# A minibinder against SsrA-binding protein

The binder covered a surface of SsrA-binding protein, from Candidatus Kinetoplastibacterium, where hydrophobic side chains on strands and loops lay beside a short helix and among several lysines and an arginine. The starting design was a 67-residue minibinder with three helices at the interface.

Target sequence: MKIADNKKLYHDYFIEDKYEAGIVLYGWEVKSIRNKQVQIRDGYIVIRNTELFIIGMNITPLISASNHVNIDPSRSRKLLMKADEIKRLIGKVEQKGYSLLPLNLHYKKHLIKLDIALGKGKKSYDKRQTIKEKEWEREKERAMKYKLK

Starting binder: DEKIEELEEKIEEILEKYEEEDIIANALLYAYYKAGSEEGFLENLREGDISEKTFKEAVKLFKKLIQ

Computed backbone of the complex, before any changes:
Amino acid sequence: MKIADNKKLYHDYFIEDKYEAGIVLYGWEVKSIRNKQVQIRDGYIVIRNTELFIIGMNITPLISASNHVNIDPSRSRKLLMKADEIKRLIGKVEQKGYSLLPLNLHYKKHLIKLDIALGKGKKSYDKRQTIKEKEWEREKERAMKYKLK
Amino acid sequence: DEKIEELEEKIEEILEKYEEEDIIANALLYAYYKAGSEEGFLENLREGDISEKTFKEAVKLFKKLIQ
Repeated sequence: MKIADNKKLYHDYFIEDKYEAGIVLYGWEVKSIRNKQVQIRDGYIVIRNTELFIIGMNITPLISASNHVNIDPSRSRKLLMKADEIKRLIGKVEQKGYSLLPLNLHYKKHLIKLDIALGKGKKSYDKRQTIKEKEWEREKERAMKYKLK
Repeated sequence: DEKIEELEEKIEEILEKYEEEDIIANALLYAYYKAGSEEGFLENLREGDISEKTFKEAVKLFKKLIQ
């Protein structure tokens, strides 16, 4: 069952490889997502220490969540994928013009999943693409720096 | 993390009999990947605001899985 969808990405990007990832979530976040109080539209995916995180996914707490300690609607959230898939993704995302994009959020049985994709920006967005590439390159450099211990 | 699919399948197989299955499934996953403890499982579970009946059943399930 689809919970949220980021259809605008197909306008701005050529979508290539797709992957399905789990997400490490707090219990209050699951309740919010069940009630569709989640937005992935401005989300992007970063690599830290050979792990993937979604940034900018906003989960709005329900009123019942106000009594819990870990309420941060836009915290970074760890994604769960096989190690060999992550290694292949890291190698591909280093290619110029590629970004990791959140496509949709859905239930697979009782678990919440995020479809992500490797996408390449369309040429008509060269200026925006260059800015995004510089930001993405900085995040990849940080992630690779942490791997080189 | 190489066994995520196996873990998820095991979680789904044992959950068909419980209420609020998405809350329980997430708490088990959270315990494995982030908390590494019963206390972390319980904290995550309580944040789901589940019934006392479902909470007790989820705790039994957690202890059964770690044996």

All structures and binding outcomes here were computed, and none was measured. Each round edited the best binder so far, called the parent, and was compared with it.

## The start of helix 2 and its partners

Round 1 assessed isoleucine in place of Asp22 with leucine in place of Gly48, and predicted binding was far weaker than the parent's. Asp22, on binder helix 2, had formed a salt bridge with the target's Arg34, hydrogen-bonded to its Tyr107 and rested against its Val30. Isoleucine could supply neither polar interaction. Gly48, on helix 3, had only grazed the target. The variant gave no reliable pose, and the loss could not be assigned to either edit.

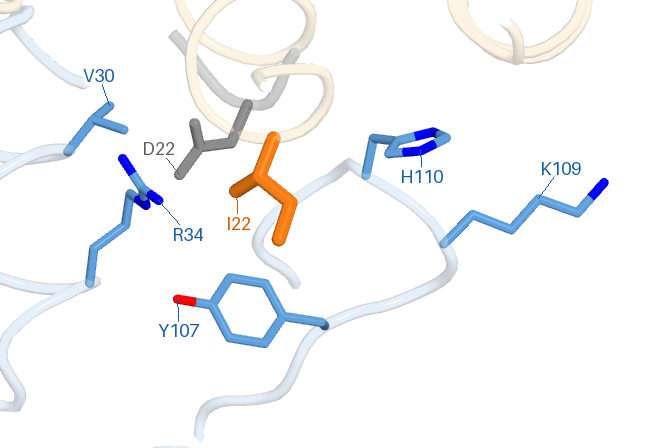
Isoleucine in place of Asp22 near the target's Val30, Arg34 and Tyr107, with the old side chain gray, the new one orange and target residues blue. Dashes in these pictures mark polar contacts in a single prediction; the description keeps to bonds found in a majority of the models.

In round 2, tyrosine in place of both Glu21 and Asp22 strongly disfavored binding in the prediction. Glu21 had leaned on the target's His110. The edits traded neighboring acids for bulky rings beside a basic patch, a plausible mismatch, although the modelled placement was too uncertain to show new contacts.

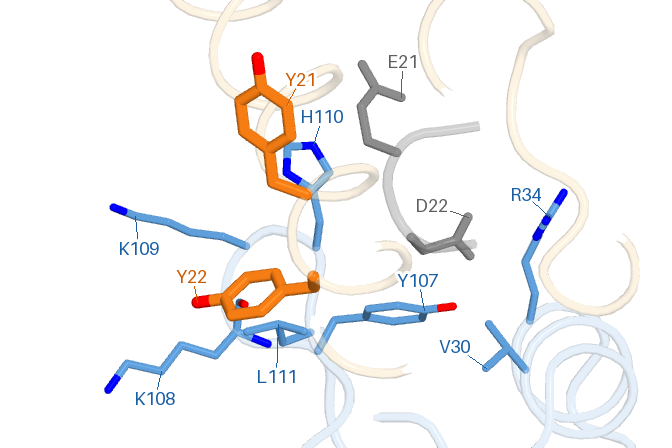
Tyrosines in place of Glu21 and Asp22, laid onto the parent's pose near the target's Arg34, Tyr107 and His110.

Round 3 introduced glycine in place of Asp22 and tyrosine in place of Leu29, and what followed was a decline in predicted binding. Glycine removed the acid altogether, while tyrosine put a larger, more polar group where Leu29 had met the target's Leu80. Either could have mattered, and again no dependable pose emerged.

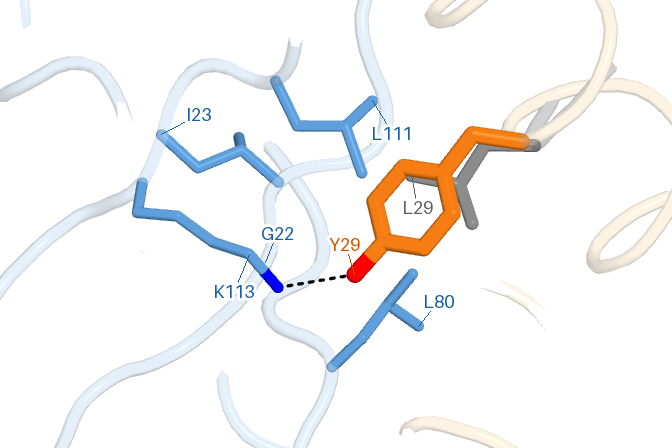
Tyrosine in place of Leu29 near the target's Leu80, Leu111 and Lys113.

## Helix 3 and the Arg34 edge

Round 4 set proline in place of Glu21 and glutamine in place of Asn44 against the parent, and the variant was predicted to bind tighter. Pro21 kept the contact with the target's His110, and proline often suits a helix's first turn. Gln44, on helix 3, still lay against the target's Tyr26 and hydrogen-bonded to its Gly27 backbone, but lacked asparagine's bond to its Leu25 backbone. The binder's Glu20 also gained a salt bridge with the target's Arg34. Neither edit was tested alone, and both were carried forward.

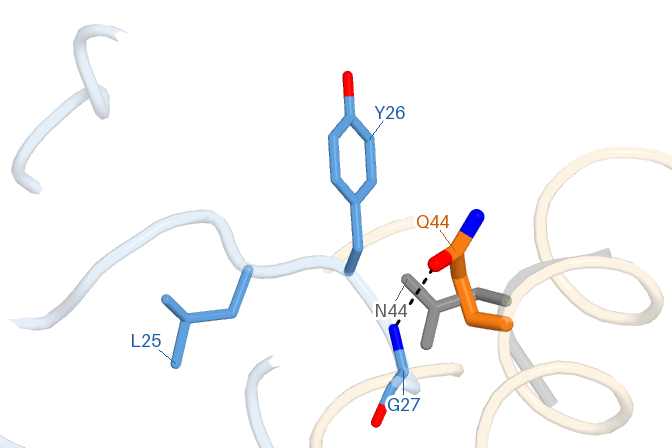
Glutamine in place of Asn44 beside the target's Leu25, Tyr26 and Gly27.

The round 5 variant had lysine in place of Glu20, and its computed binding was far weaker than the parent's. This loop position went from pairing with the target's Arg34 to holding a positive charge against it. Attraction turning into repulsion was the likely cause.

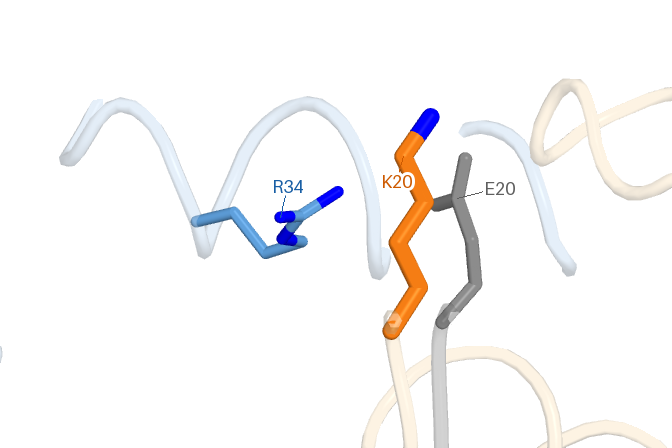
Lysine in place of Glu20 next to the target's Arg34.

Leucine in place of Ile23, in round 6, was predicted to disfavor binding. Isoleucine had sat against the target's Val30, whereas leucine also reached its Lys31 and Arg34. Touching more residues did not help, and the contacts left the loss unexplained.

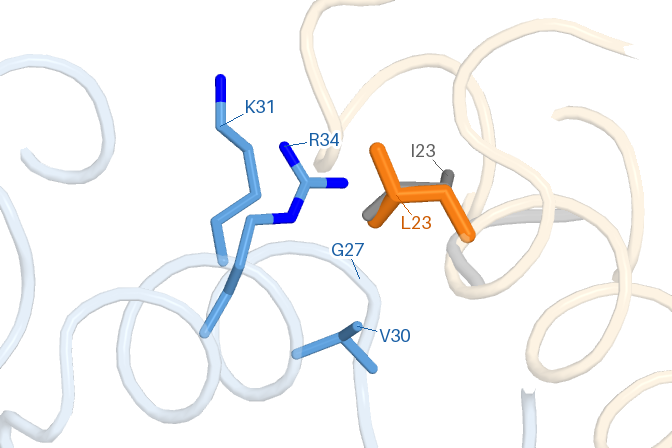
Leucine in place of Ile23 among the target's Val30, Lys31 and Arg34.

## Helix 1, helix 2 and the Asp49 loop

Round 7 brought in tyrosine in place of Glu8, with no appreciable shift in predicted binding. The ring preserved this helix 1 position's contact with the target's Leu111 but gave up the salt bridge to its Lys113. That charge pair therefore seemed dispensable, at least with a ring in its place. The parent was retained.

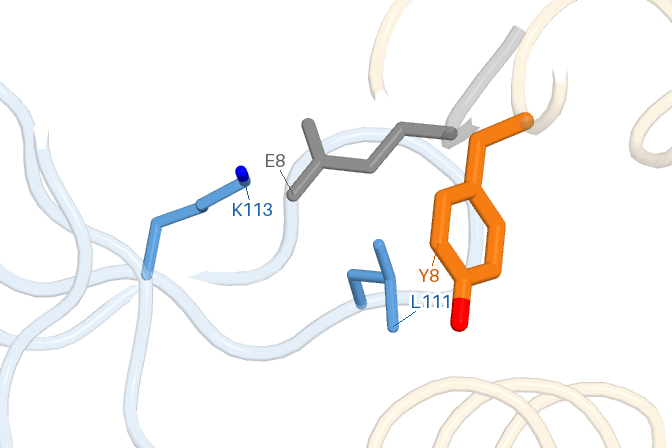
Tyrosine in place of Glu8 near the target's Leu111 and Lys113.

In round 8, isoleucine in place of Pro21 and phenylalanine in place of Asp49 faced the parent, and the variant was expected to bind far more weakly. Asp49, in the loop after helix 3, had formed a salt bridge with the target's Lys31 and hydrogen bonds with its Ser64 and His68. Phenylalanine could replace none of these, and isoleucine removed proline's backbone constraint. No trustworthy pose was obtained, and the two effects could not be separated.

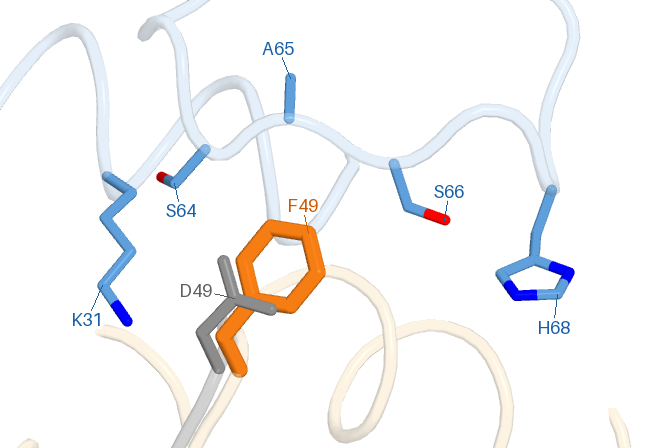
Phenylalanine in place of Asp49 near the target's Lys31, Ser64 and His68.

Round 9 examined asparagine in place of Asp22 with tryptophan in place of Arg46, and modelled binding fell far below the parent's. Asparagine kept aspartate's size but lacked the charge that paired with the target's Arg34. Arg46, on helix 3, had merely brushed the target's His68. The lost charge was a reasonable suspect, but the complex was poorly defined and the tryptophan could also have contributed.

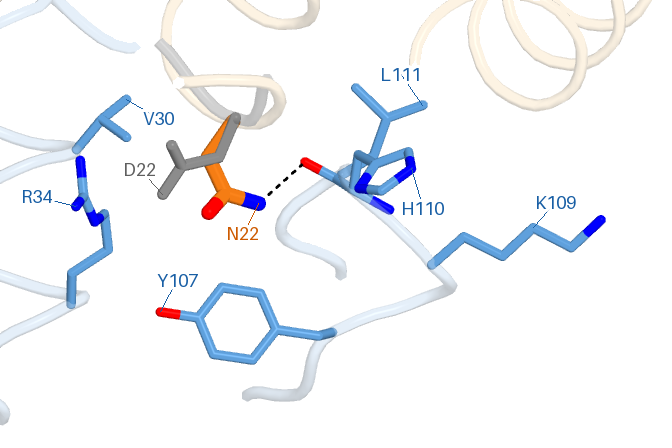
Asparagine in place of Asp22 near the target's Val30, Arg34 and Tyr107.

Tyrosine in place of Asp22, on its own in round 10, disfavored predicted binding. The ring lay against the target's Arg34, Tyr107 and His110, but the aspartate's salt bridge and hydrogen bond were gone, as was the salt bridge from the binder's Glu20. This isolated edit suggested that aromatic contact could not stand in for a small acid here.

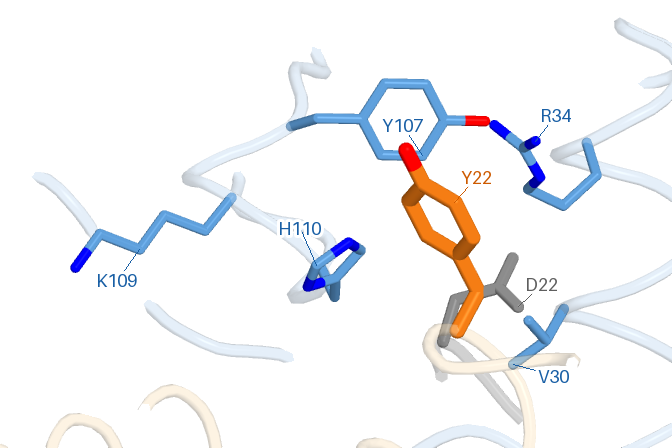
Tyrosine in place of Asp22 among the target's Arg34, Tyr107 and His110.

## Helix 3 and the Gly27–Trp28 backbone

Round 11 introduced glutamine in place of Glu47, which gave an improvement in predicted binding. Both side chains hydrogen-bonded to the backbone of the target's Gly27 and Trp28 and touched its His68, so the contacts did not explain the gain. A neutral amide may have cost less to shield from water than a carboxylate. Gln47 passed into the parent.

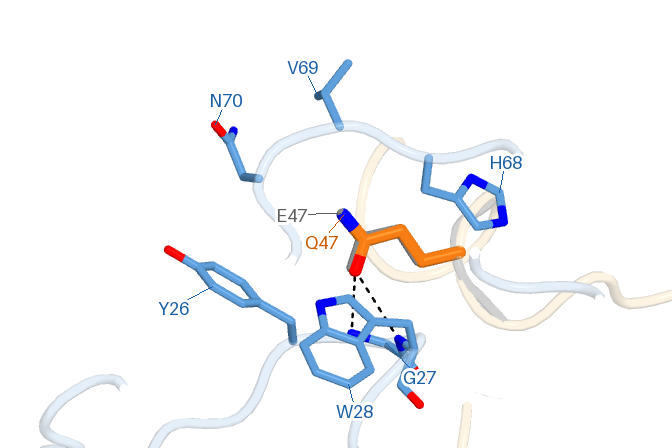
Glutamine in place of Glu47 beside the target's Gly27, Trp28 and His68.

Round 12 compared glutamate in place of Gln47 plus asparagine in place of Asp49 with the parent, and the variant was predicted to bind more weakly. Position 47 kept its contacts. Asn49 held the hydrogen bond to the target's Ser64 but lost the bond to its His68 and the salt bridge to its Lys31. Undoing the previous edit might alone have accounted for the decline, so asparagine's share was unclear.

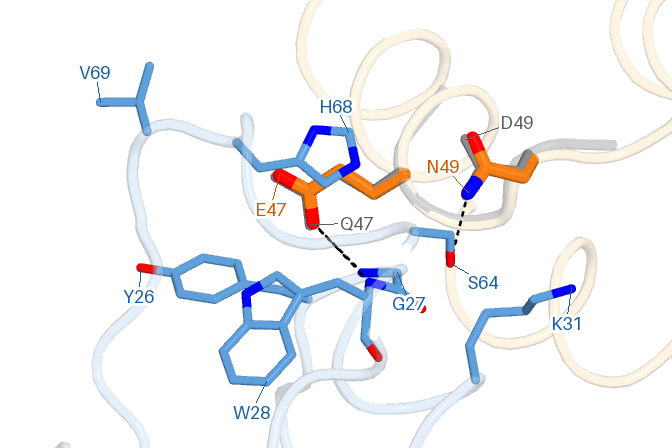
Glutamate in place of Gln47 and asparagine in place of Asp49 near the target's Gly27, Trp28, Lys31 and Ser64.

## The His110 loop and adjoining strand

The variant in round 13 carried histidine in place of Glu12 and tryptophan in place of Asn26, and its predicted binding was far weaker than the parent's. His12, on helix 1, stayed against the target's Lys109 and His110 but lost glutamate's hydrogen bonds to its His110 and Leu111. Trp26, on helix 2, spread across the target's Ile23, Val24, Leu25 and Val30 without asparagine's bond to the Leu25 backbone. The binder's Leu29 left the target's Leu80, and Asp49 lost its salt bridge, hinting that the added bulk had shifted the binder.

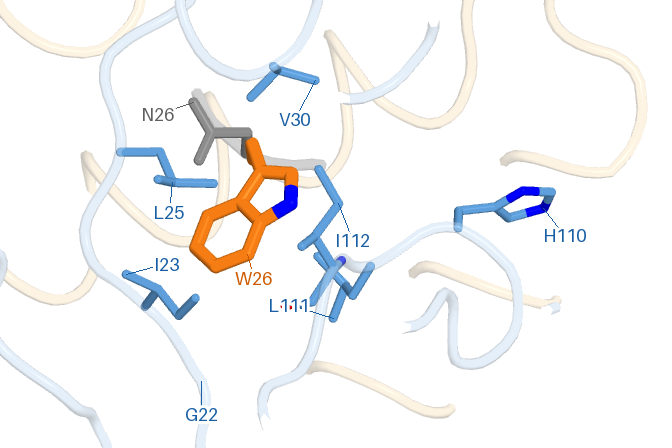
Tryptophan in place of Asn26 near the target's Ile23, Leu25 and Val30.

In round 14, alanine in place of Glu12 together with histidine in place of Asn26 favored binding in the prediction. Ala12 touched only the target's Lys109. His26 kept the contacts with the target's Leu25 and Val30, reached its Leu111 and Ile112, and hydrogen-bonded to the backbone of Ile112 instead of Leu25. A compact polar ring plausibly filled this site while still satisfying a backbone group, though removing the glutamate may also have helped. Both edits were kept.

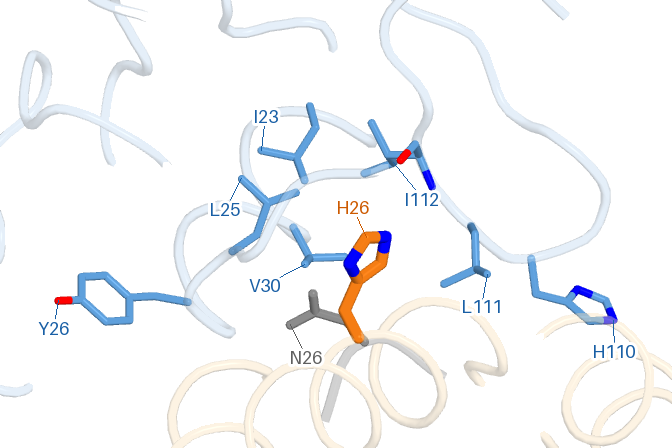
Histidine in place of Asn26 among the target's Leu25, Val30, Leu111 and Ile112.

Round 15 put asparagine in place of Ala12, and the result was a gain in computed binding. Asparagine stayed against the target's Lys109, reached its His110 and restored a hydrogen bond to that residue's backbone, which probably helped secure helix 1. The binder's Asp1 also gained a backbone hydrogen bond with the target's Met81. Asn12 joined the parent.

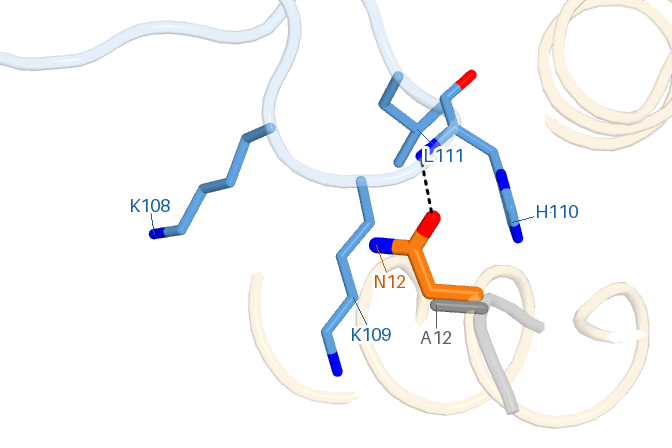
Asparagine in place of Ala12 beside the target's Lys109 and His110.

## The lysines along the rim

Round 16 weighed arginine in place of Glu16 and threonine in place of Asp49 against the parent, and the variant was expected to bind less tightly. Loop position 16 only skimmed the target's His110 with either side chain. Thr49 lost both the salt bridge to the target's Lys31 and the hydrogen bond to its Ser64. Those losses offered the clearer explanation, although adding arginine near a basic surface could also have hurt.

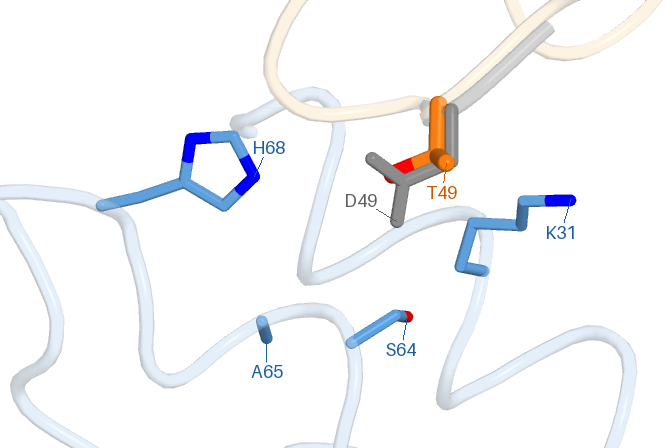
Threonine in place of Asp49 near the target's Lys31, Ser64 and His68.

Round 17 assessed glycine in place of Glu5, and predicted binding was on par with the parent's. Glutamate had lain against the target's Lys82 and formed a salt bridge with it, while glycine made no lasting contact. This pair apparently contributed little, and the parent stayed unchanged.

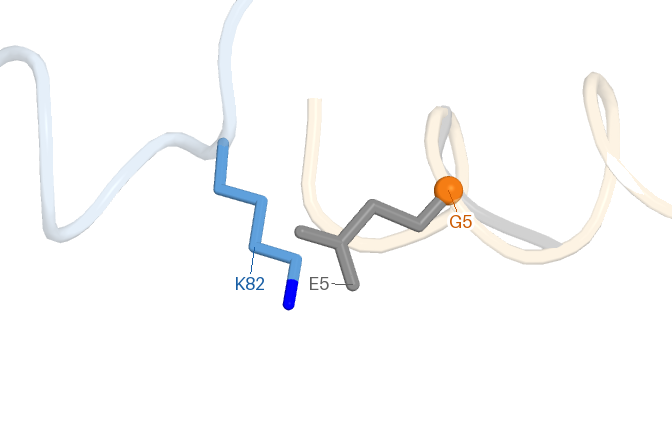
Glycine in place of Glu5 near the target's Lys82.

In round 18, glutamine in place of Leu15 with asparagine in place of Asp49 was predicted to disfavor binding. Leu15, on helix 1, had only marginal contact with the target's His110, and glutamine had none that persisted. Asn49 lost the interactions with the target's Lys31 and Ser64. This fitted a preference for an acid at 49, but the polar glutamine might also have disturbed the binder's own packing.

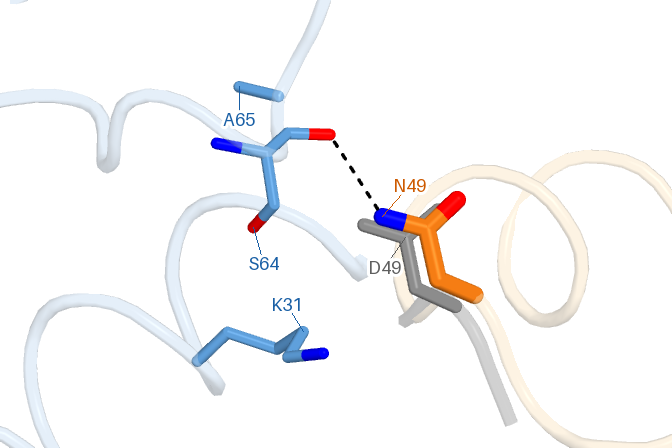
Asparagine in place of Asp49 near the target's Lys31 and Ser64.

## The interface as a whole

The best design was the one from round 15, with a well-defined modelled interface and far stronger predicted binding than the start. It differed from the start at Asn12, Pro21, His26, Gln44 and Gln47.

Final binder: DEKIEELEEKINEILEKYEEPDIIAHALLYAYYKAGSEEGFLEQLRQGDISEKTFKEAVKLFKKLIQ

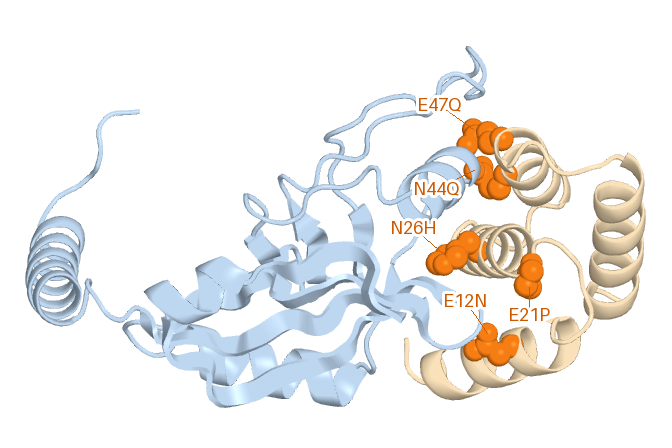
The whole final complex, with the target pale blue, the binder pale orange and side chains that differ from the start as orange spheres.

The predictions favored acids at binder positions 20 and 22, facing the target's Arg34. They also pointed to aspartate at 49, facing its Lys31 and Ser64, though that position was never edited alone. Salt bridges from binder positions 5 and 8 appeared to matter less.

Along the target's exposed backbone, the predictions favored neutral hydrogen-bonding side chains: asparagine at binder position 12 and glutamine at 47. Histidine at 26, glutamine at 44 and proline at 21 were supported only as members of paired edits. Hydrophobic contact came from the binder's Ile23 on the target's Val30, and from its Ile4, Leu29 and Tyr33 around the target's Leu80, a group left largely untested.

The predictions argued against lysine at binder position 20, removing the acid at 22 or 49, leucine at 23 and, less certainly, tryptophan at 26. Overall they favored matched charges and well-placed hydrogen bonds over added bulk.